# Fitting a minibinder to a Leptospira monooxygenase

The surface that our binder covered combined a charged helical face, a loop with exposed backbone, and a stretch of strand. It belonged to an antibiotic biosynthesis monooxygenase from Leptospira.

The target sequence: MIVIVSSYKVLEEKIEEFKRVSAEMAKESLETEEGVLRLDVLQGDGDAARFLFIEAYKSEAARKKHLETPQFVSWRRAVPEWFSQGSTSIQYLPIQTDLQK

The starting minibinder, 93 residues long: SLAEALRRVADRLDEIDLEEFRERLREAAEEEIGVEELNAYPMIRQLLKWFGRGQLEQAAQALDDEFLFSPEEREIGERAARIVIRVFEEEAQ

Folding the sequences together gives this model.
Amino acid sequence: MIVIVSSYKVLEEKIEEFKRVSAEMAKESLETEEGVLRLDVLQGDGDAARFLFIEAYKSEAARKKHLETPQFVSWRRAVPEWFSQGSTSIQYLPIQTDLQK
Amino acid sequence: SLAEALRRVADRLDEIDLEEFRERLREAAEEEIGVEELNAYPMIRQLLKWFGRGQLEQAAQALDDEFLFSPEEREIGERAARIVIRVFEEEAQ
């Protein structure tokens, strides 16, 4: 299992569009990619422009396949234009999780 | 390796003016990669724009592990990383 946590901050005028396109990408991936276990799109409660993605994939191959999907490619080509600071994407080792009982 | 060289740049970022370095990086990338190709890979362009220690460390990891970049992005990321390393060495002189 591969776990990635990504953090983004976007331009204020792009908040609603970022939410929409990110939710659409996540929904499509969860519905169509068996290797995607979790793709949470979270918004900061105290900072509406800050977002956190919690991503879980069955394997390294599943993550690589996700990066090639039309919905991810479309998202990846659009949203970086809206960033207002540097993004982060960090892999974590799952020590304890309720995924894959 | 390219990833190791990039990590060494990240470790030494306090030796240079970061805003000036980002500006020169953008100019070099536009000349050597091209505006059209950079526009096709906006994540790479944004990493060069918002460049810092953390972004360099993540880029180096992406070059090693293939998790964060698609195959197409990794090719252009390697070209961008070579530019980062060269421009850094020029600025650190």
């Amino acid at each position: 299992m591969i776990v990635i946590v990504s953090s983004y901050k976007v331009l204020e005028e792009k908040i609603e569009e970022f939410k929409r396109v990110s939710a659409e990408m996540a929904k499509e991936s969860l519905e169509t990619e068996e290797g995607v276990l979790r793709l949470d799109v979270l918004q900061g409660d105290g900072d509406a422009a800050r977002f956190l993605f919690i991503e879980a994939y069955k394997s390294e191959a599943a993550r690589k396949k996700h990066l090639e999907t039309p919905q991810f490619v479309s998202w990846r080509r659009a949203v970086p234009e809206w960033f207002s600071q540097g993004s982060t994407s960090i892999q974590y080792l799952p020590i304890q999780t309720d995924l894959q009982k | 390796s390219l990833a190791e060289a990039l990590r060494r740049v990240a470790d030494r970022l306090d030796e240079i003016d970061l805003e000036e370095f980002r500006e020169r990086l953008r100019e070099a990338a536009e000349e050597e990669i091209g505006v059209e190709e950079l526009n096709a890979y906006p994540m790479i362009r944004q990493l060069l724009k918002w460049f810092g220690r953390g972004q360099l460390e993540q880029a180096a990891q992406a070059l090693d592990d293939e998790f964060l970049f698609s195959p197409e992005e990794r090719e252009i990321g390697e070209r961008a990383a070579r530019i980062v390393i060269r421009v850094f060495e020029e600025e650190a002189q």

Every structure and binding outcome here was computed, not measured. Each step mutated the best design so far, which I will call the reference.

At the start, the binder's helix 4 lay along the target from Arg76 to Gly86, and its helix 5 reached target Thr88 and Ser89. The loop after helix 5 met target residues including Glu60, Arg63 and Lys64, while helix 6 supplied a salt bridge to target Arg76.

## Helices 4 and 5

Step 1 was p.Gln58Ile. In helix 5, binder Gln58 had rested against target Thr88 and Ser89 and hydrogen-bonded to the Ser89 backbone. If the binder took this mutation, its complex was predicted to form far less readily. No reliable placement on the target emerged, perhaps because an isoleucine side chain cannot make that hydrogen bond.

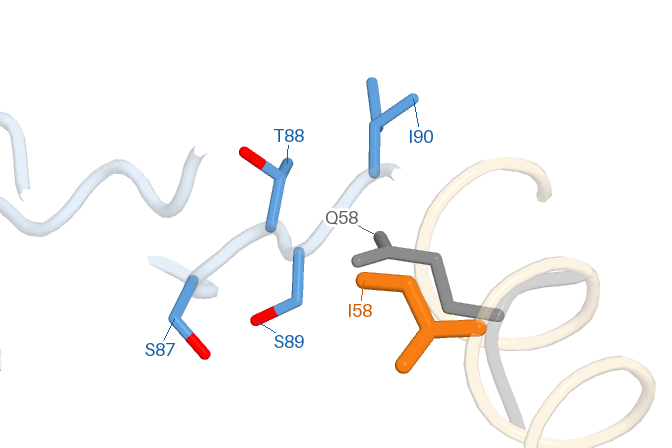
The p.Gln58Ile site, with the old side chain in gray, the new one in orange, and target Ser87, Thr88, Ser89 and Ile90 in blue. Dashes in these pictures mark polar contacts in a single prediction; the text counts only contacts that most of the models share.

Step 2, p.Gln58Asp, replaced the same glutamine beside target Thr88 and Ser89. As long as it carried this mutation, the binder was expected to outbind the reference by a wide margin, and it became the new reference. The binder shifted, and Asp58 met target Gln85 and hydrogen-bonded to the Gly86 backbone. Binder Arg45 and Gln46 settled against target Glu81, and Gln46 bonded to the target's Phe83 backbone, while binder Trp50 left target Ser84 and binder Gln55 left target Gly86 and Ser87. A short hydrogen-bond acceptor plausibly suited the exposed backbone of this loop.

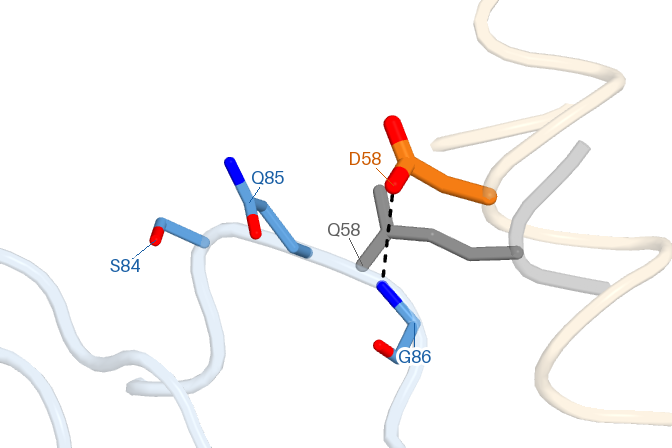
The p.Gln58Asp site near target Ser84, Gln85 and Gly86, with the old binder laid onto the new pose.

Step 3 brought p.Met43Arg to helix 4, where the methionine had nestled among target Arg76, Pro80 and Phe83. The prediction flagged a possible large loss of affinity. The complex was too uncertain to read, but the mutation had put a positive charge by a largely nonpolar patch and a target arginine, a likely mismatch.

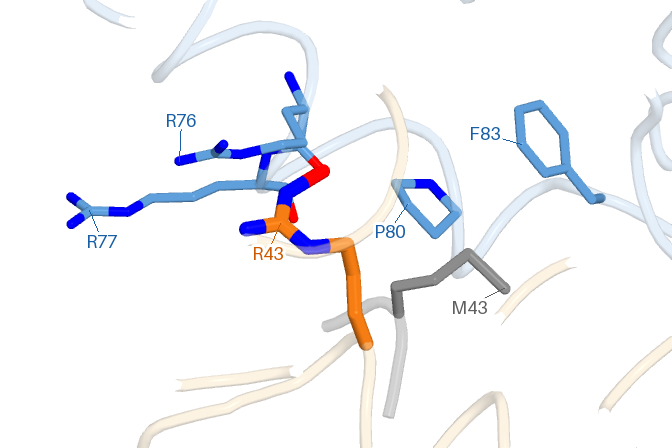
The p.Met43Arg site among target Arg76, Arg77, Pro80 and Phe83.

## The binder's loop and the neighbouring helices

Step 4 combined p.Phe67Ser + p.Phe69Met. In the reference, binder Phe67 lay against target Ile4, Ser89 and Gln91, while binder Phe69 only grazed target Arg76. Modelled binding afterwards was far weaker, with no dependable arrangement of the two proteins. Removing both rings may have cost contact or changed the loop's shape, and neither mutation could be singled out.

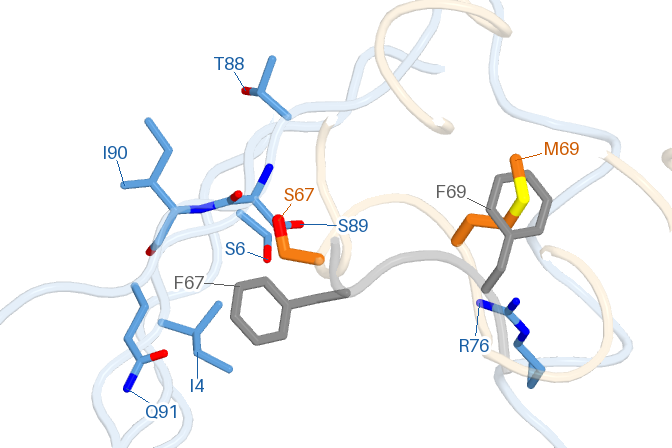
The p.Phe67Ser + p.Phe69Met variant laid onto the earlier pose, near target Ile4, Arg76, Ser89 and Gln91.

Step 5, p.Ala62Asn, changed a helix 5 alanine that had lightly brushed target Gly86 and Ser87. This variant gave a large predicted loss of affinity. The asparagine found no lasting partner and the binder shifted. Its Gln46 lost target Glu81 and the Phe83 backbone bond, although its Trp50 and Gln55 regained target Ser84 and Gly86. A larger polar group probably fitted poorly so near the target loop.

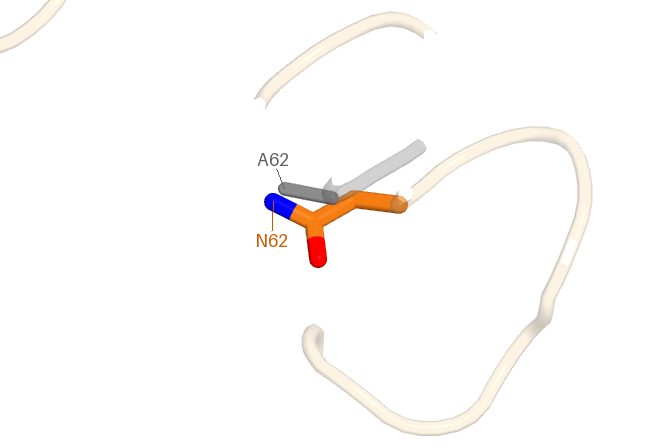
The p.Ala62Asn site, with the old binder laid onto the new pose and no target residue close enough to draw.

Step 6 was p.Met43Tyr + p.Ala62Leu, replacing the methionine against target Arg76, Pro80 and Phe83 and the alanine near Gly86 and Ser87. By the prediction, this variant probably bound worse. Binder Tyr43 kept only target Pro80, binder Leu62 reached target Phe83, and a salt bridge from binder Lys49 to target Glu81 disappeared. The new nonpolar contact apparently did not repay those losses, though each mutation's share remained unknown.

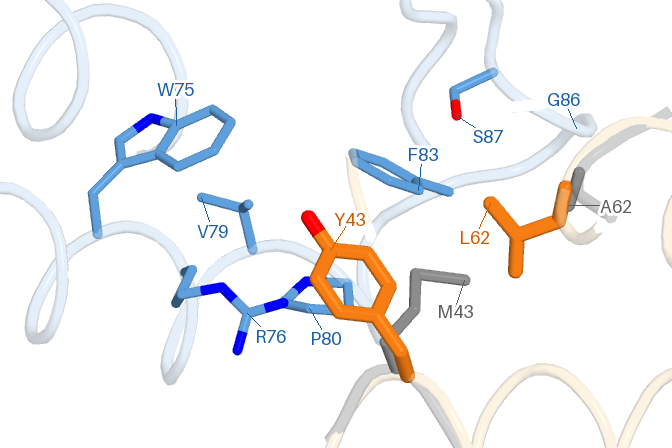
The p.Met43Tyr + p.Ala62Leu sites with target Arg76, Pro80, Phe83, Gly86 and Ser87.

Step 7 paired p.Pro42Ile + p.Leu68Ser. Binder Pro42 had sat against target Arg77 and Pro80, and the backbone of binder Leu68 had hydrogen-bonded to target Arg76. If both mutations were made, the complex was expected to form much less readily. No trustworthy pose remained. Serine retains the backbone groups, so the cause may have been the lost proline ring, the lost leucine bulk, or both.

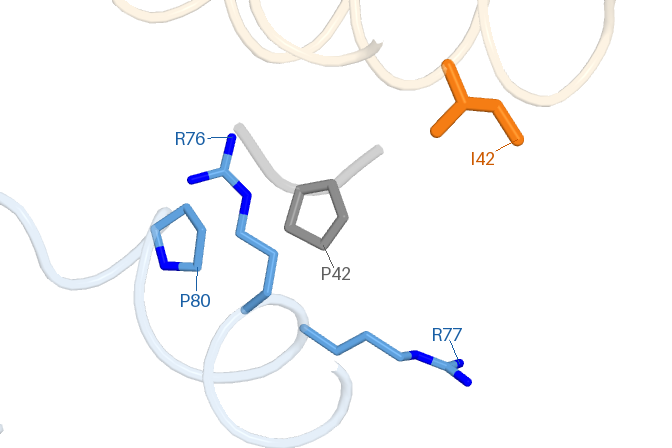
The p.Pro42Ile site near target Arg76, Arg77 and Pro80, with the variant laid onto the earlier pose.

Step 8, p.Pro42Tyr + p.Asp58Leu, changed that proline by target Arg77 and Pro80, along with the aspartate that held target Gln85 and Gly86. With this pair included, the binder was predicted to fall far short of the reference, and its position became uncertain. Leucine could not reproduce the aspartate's hydrogen bond, though the bulky tyrosine may also have mattered.

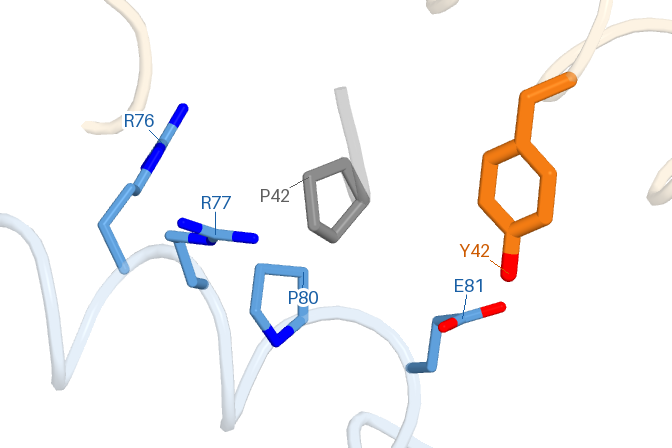
The p.Pro42Tyr site near target Arg77, Pro80 and Glu81, with the variant laid onto the earlier pose.

Step 9 was p.Gln61Ile. This helix 5 glutamine had touched target Gly86 and Thr88 and hydrogen-bonded to the Gly86 backbone. The calculation flagged a possible steep drop in affinity and gave no clear binding mode. A branched hydrocarbon presumably left the target's polar backbone without a partner.

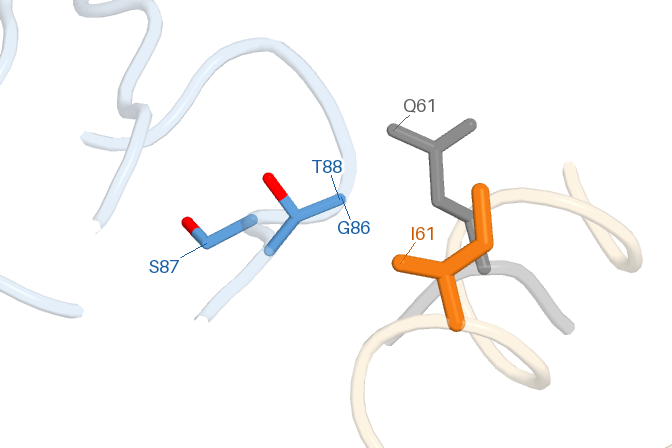
The p.Gln61Ile site beside target Gly86, Ser87 and Thr88.

Step 10 introduced p.Phe67Gln + p.Leu68Lys, where the phenylalanine had covered target Ile4, Ser89 and Gln91 and the leucine's backbone had bonded to target Arg76. Computed binding after the pair was much weaker. No new contacts could be trusted. Two long polar side chains may have unsettled the loop, and the lysine may have been repelled by that arginine.

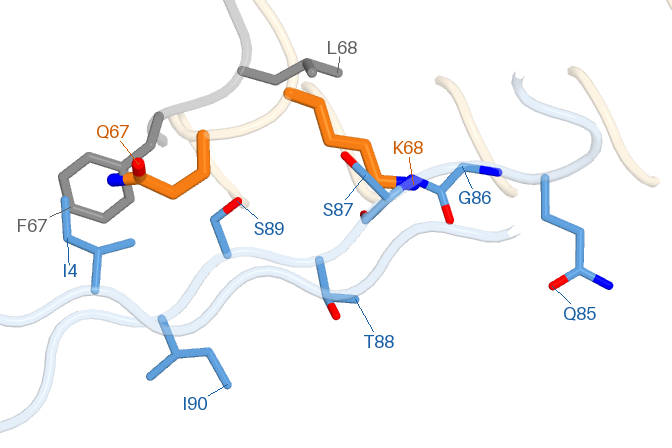
The p.Phe67Gln + p.Leu68Lys variant laid onto the earlier pose, near target Ile4 and Gln85 through Ile90.

Step 11 was p.Asp65Val + p.Phe67Ser. Binder Asp65 had hydrogen-bonded to target Ser87 and Ser89 and touched Thr88, while binder Phe67 lay on target Ile4, Ser89 and Gln91. This variant gave a large predicted gain in affinity and became the reference, with Asp58 retained.

Binder Val65 now lay along target Ser87, Thr88 and Ser89, and binder Ser67 met the target's Leu67 and Phe72. Binder Glu66 gained a salt bridge to target Arg63 while approaching the like charge of Glu60, and binder Asp58 pressed against target Gly86. Binder Met43 and Gln46 both let go of target Phe83. Valine may have suited the face of the strand while the smaller serine let the loop resettle. The same serine had appeared in step 4 with the opposite outcome, so its context mattered, and the credit belonged to the pair.

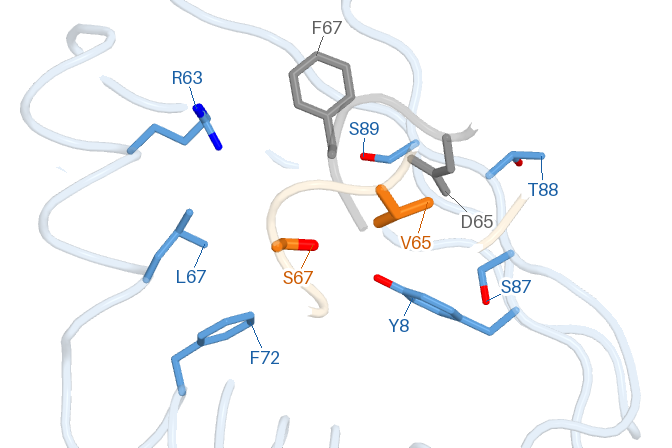
The p.Asp65Val + p.Phe67Ser sites with target Arg63, Leu67, Phe72 and Ser87 through Ser89.

## Around target Gly86 and Arg63

Step 12, p.Asp58Lys, replaced the aspartate that touched target Gln85 and bonded to the Gly86 backbone. According to the model, this variant probably bound far worse. It had no well-defined pose, plausibly because lysine is much longer and its charged tip cannot accept a hydrogen bond.

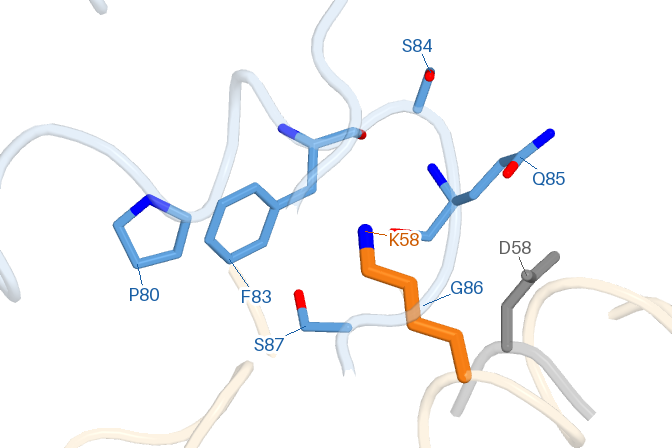
The p.Asp58Lys site near target Ser84, Gln85 and Gly86, with the variant laid onto the earlier pose.

Step 13 was p.Glu66Asp, at the glutamate that bridged to target Arg63 near Glu60. If the binder underwent this shortening, its complex was predicted to form far less readily. The docking became unreliable. Since the charge was unchanged, reach or the loop's backbone preferences probably made the difference.

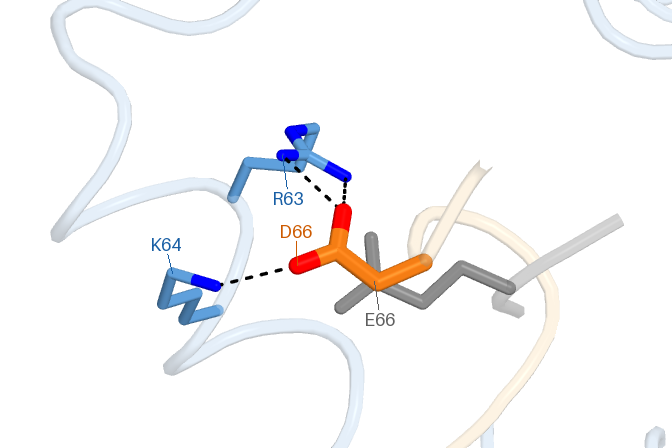
The p.Glu66Asp site beside target Arg63 and Lys64.

Step 14, p.Gln61Lys, changed a glutamine that by now simply rested against target Gly86. As long as the lysine was present, the binder was expected to underperform the reference badly, and no convincing complex emerged. Taken with step 9, this suggested a preference for a neutral polar side chain, although that modest contact hardly explained so large a loss.

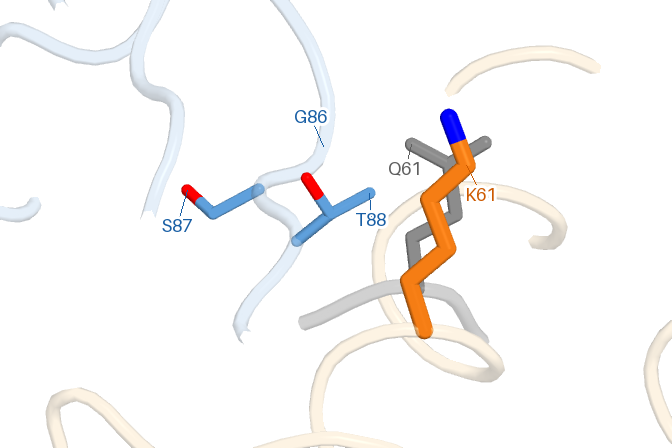
The p.Gln61Lys site near target Gly86, Ser87 and Thr88, with the variant laid onto the earlier pose.

## The target's helical face and adjoining loop

Step 15 combined p.Gln55Ser + p.Leu68Phe. Binder Gln55 only skimmed target Ser84, whereas binder Leu68 now nestled against target Trp75 and Phe83. The prediction flagged a possible major loss of affinity, leaving the pose unresolved. A rigid ring may not have fitted where leucine did, but the serine's effect was not separated out.

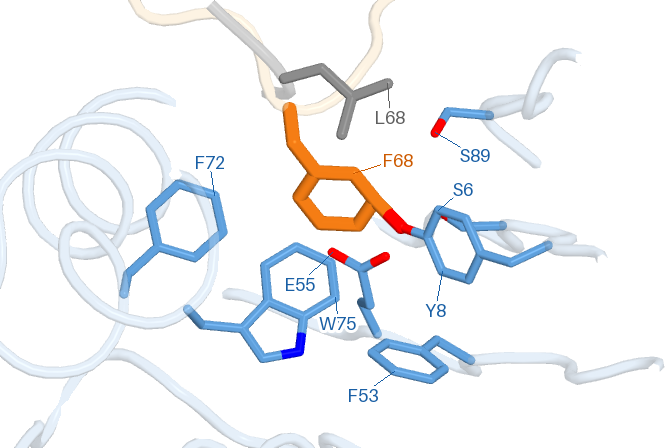
The p.Leu68Phe site among target Tyr8, Phe53, Phe72 and Trp75.

Step 16, p.Glu66Thr, returned to the glutamate paired with target Arg63. Predicted binding after this mutation was weaker. The threonine made only glancing contact with that arginine, and binder Trp50 lost target Gly86. Like the aspartate in step 13, it suggested that the position needed an acidic group on a long enough arm.

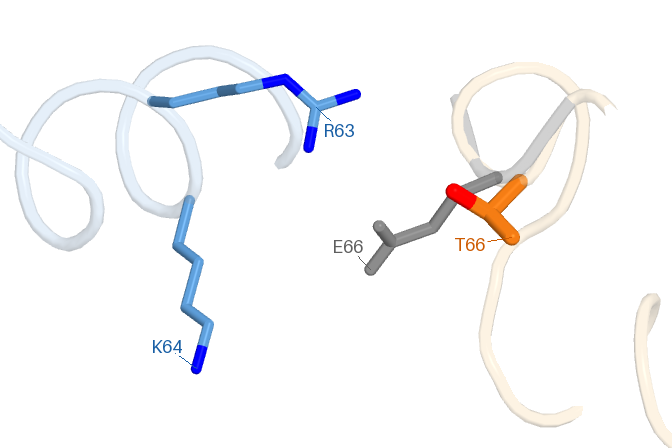
The p.Glu66Thr site beside target Arg63 and Lys64.

Step 17 was p.Phe69Met + p.Glu73Phe. Both residues faced target Arg76, the phenylalanine loosely and the helix 6 glutamate through a salt bridge. The variant showed a large computed loss of affinity and could not be placed with confidence. Losing the salt bridge was a plausible cause, but the methionine, also present in step 4, could not be cleared.

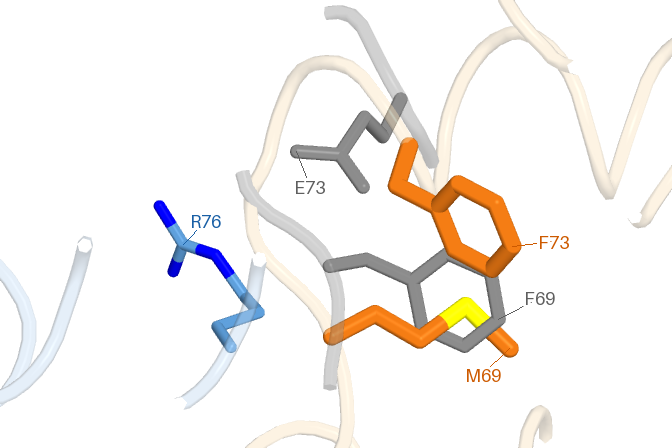
The p.Phe69Met + p.Glu73Phe variant laid onto the earlier pose, beside target Arg76.

Step 18, p.Asp58Glu, lengthened the acid that held target Gln85 and the Gly86 backbone. In the prediction, this variant probably bound much worse, and its contacts were uncertain. Negative charge alone was evidently not enough, and the extra methylene may have carried the carboxylate past its backbone partner.

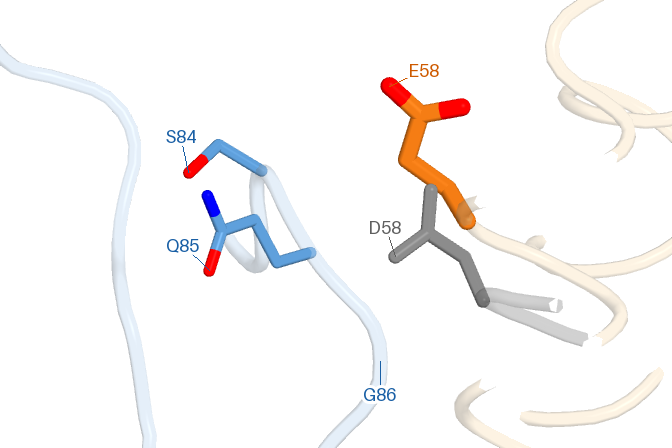
The p.Asp58Glu site beside target Ser84, Gln85 and Gly86.

Step 19 paired p.Ser67Thr + p.Leu68Pro. The serine had touched target Leu67 and Phe72, and the leucine target Trp75 and Phe83. If the binder took both, the complex was expected to form far less readily. No credible pose was found. Proline may have constrained the loop and shortened its nonpolar reach, or threonine's added methyl may have crowded the site.

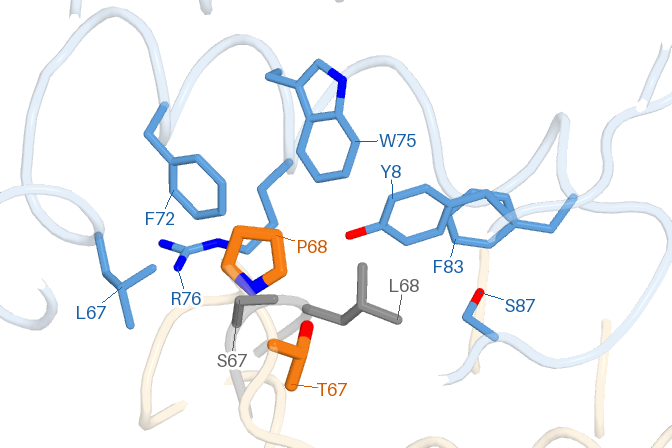
The p.Ser67Thr + p.Leu68Pro variant laid onto the earlier pose, near target Leu67, Phe72, Trp75 and Phe83.

## The whole interface

The best design came from step 11 and carried p.Gln58Asp + p.Asp65Val + p.Phe67Ser. It was predicted to bind far better than the start, with a confidently modelled interface.

Its sequence: SLAEALRRVADRLDEIDLEEFRERLREAAEEEIGVEELNAYPMIRQLLKWFGRGQLEDAAQALDVESLFSPEEREIGERAARIVIRVFEEEAQ

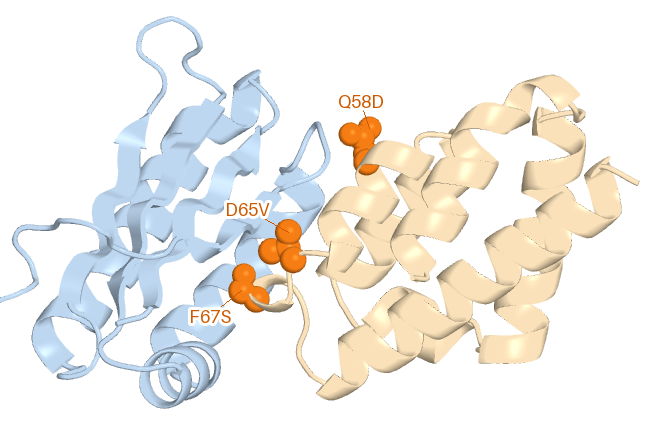
The final complex, with the target pale blue, the binder pale orange, and the side chains that differ from the start as orange spheres.

So what did this target want? Along its loop and strand, from Gln85 to Ser89, the predictions favored a short hydrogen-bond acceptor at binder position 58, specifically aspartate, with neutral polar Gln61 and small Ala62 nearby. They favored binder Val65 and Ser67 as a pair, the valine against the target strand and the serine against target Leu67 and Phe72.

On the nonpolar patches, they favored binder Pro42 and Met43 around target Pro80, and binder Leu68 against target Trp75 and Phe83, though positions 42 and 68 were only changed in pairs. Binder Trp50, never varied, covered target Phe83, Gln85 and Gly86. Complementary charges completed the modelled interface: binder Glu66 to target Arg63, binder Glu73 to target Arg76, and the unvaried binder Arg45 and Lys49 to target Glu81.

The predictions argued against positive charge at binder positions 43, 58 and 61, hydrocarbon side chains at 58 and 61, asparagine at 62, and shorter residues at 66. Even exchanging one acid for the other was predicted to be very costly at both 58 and 66, where length appeared to matter as well as charge.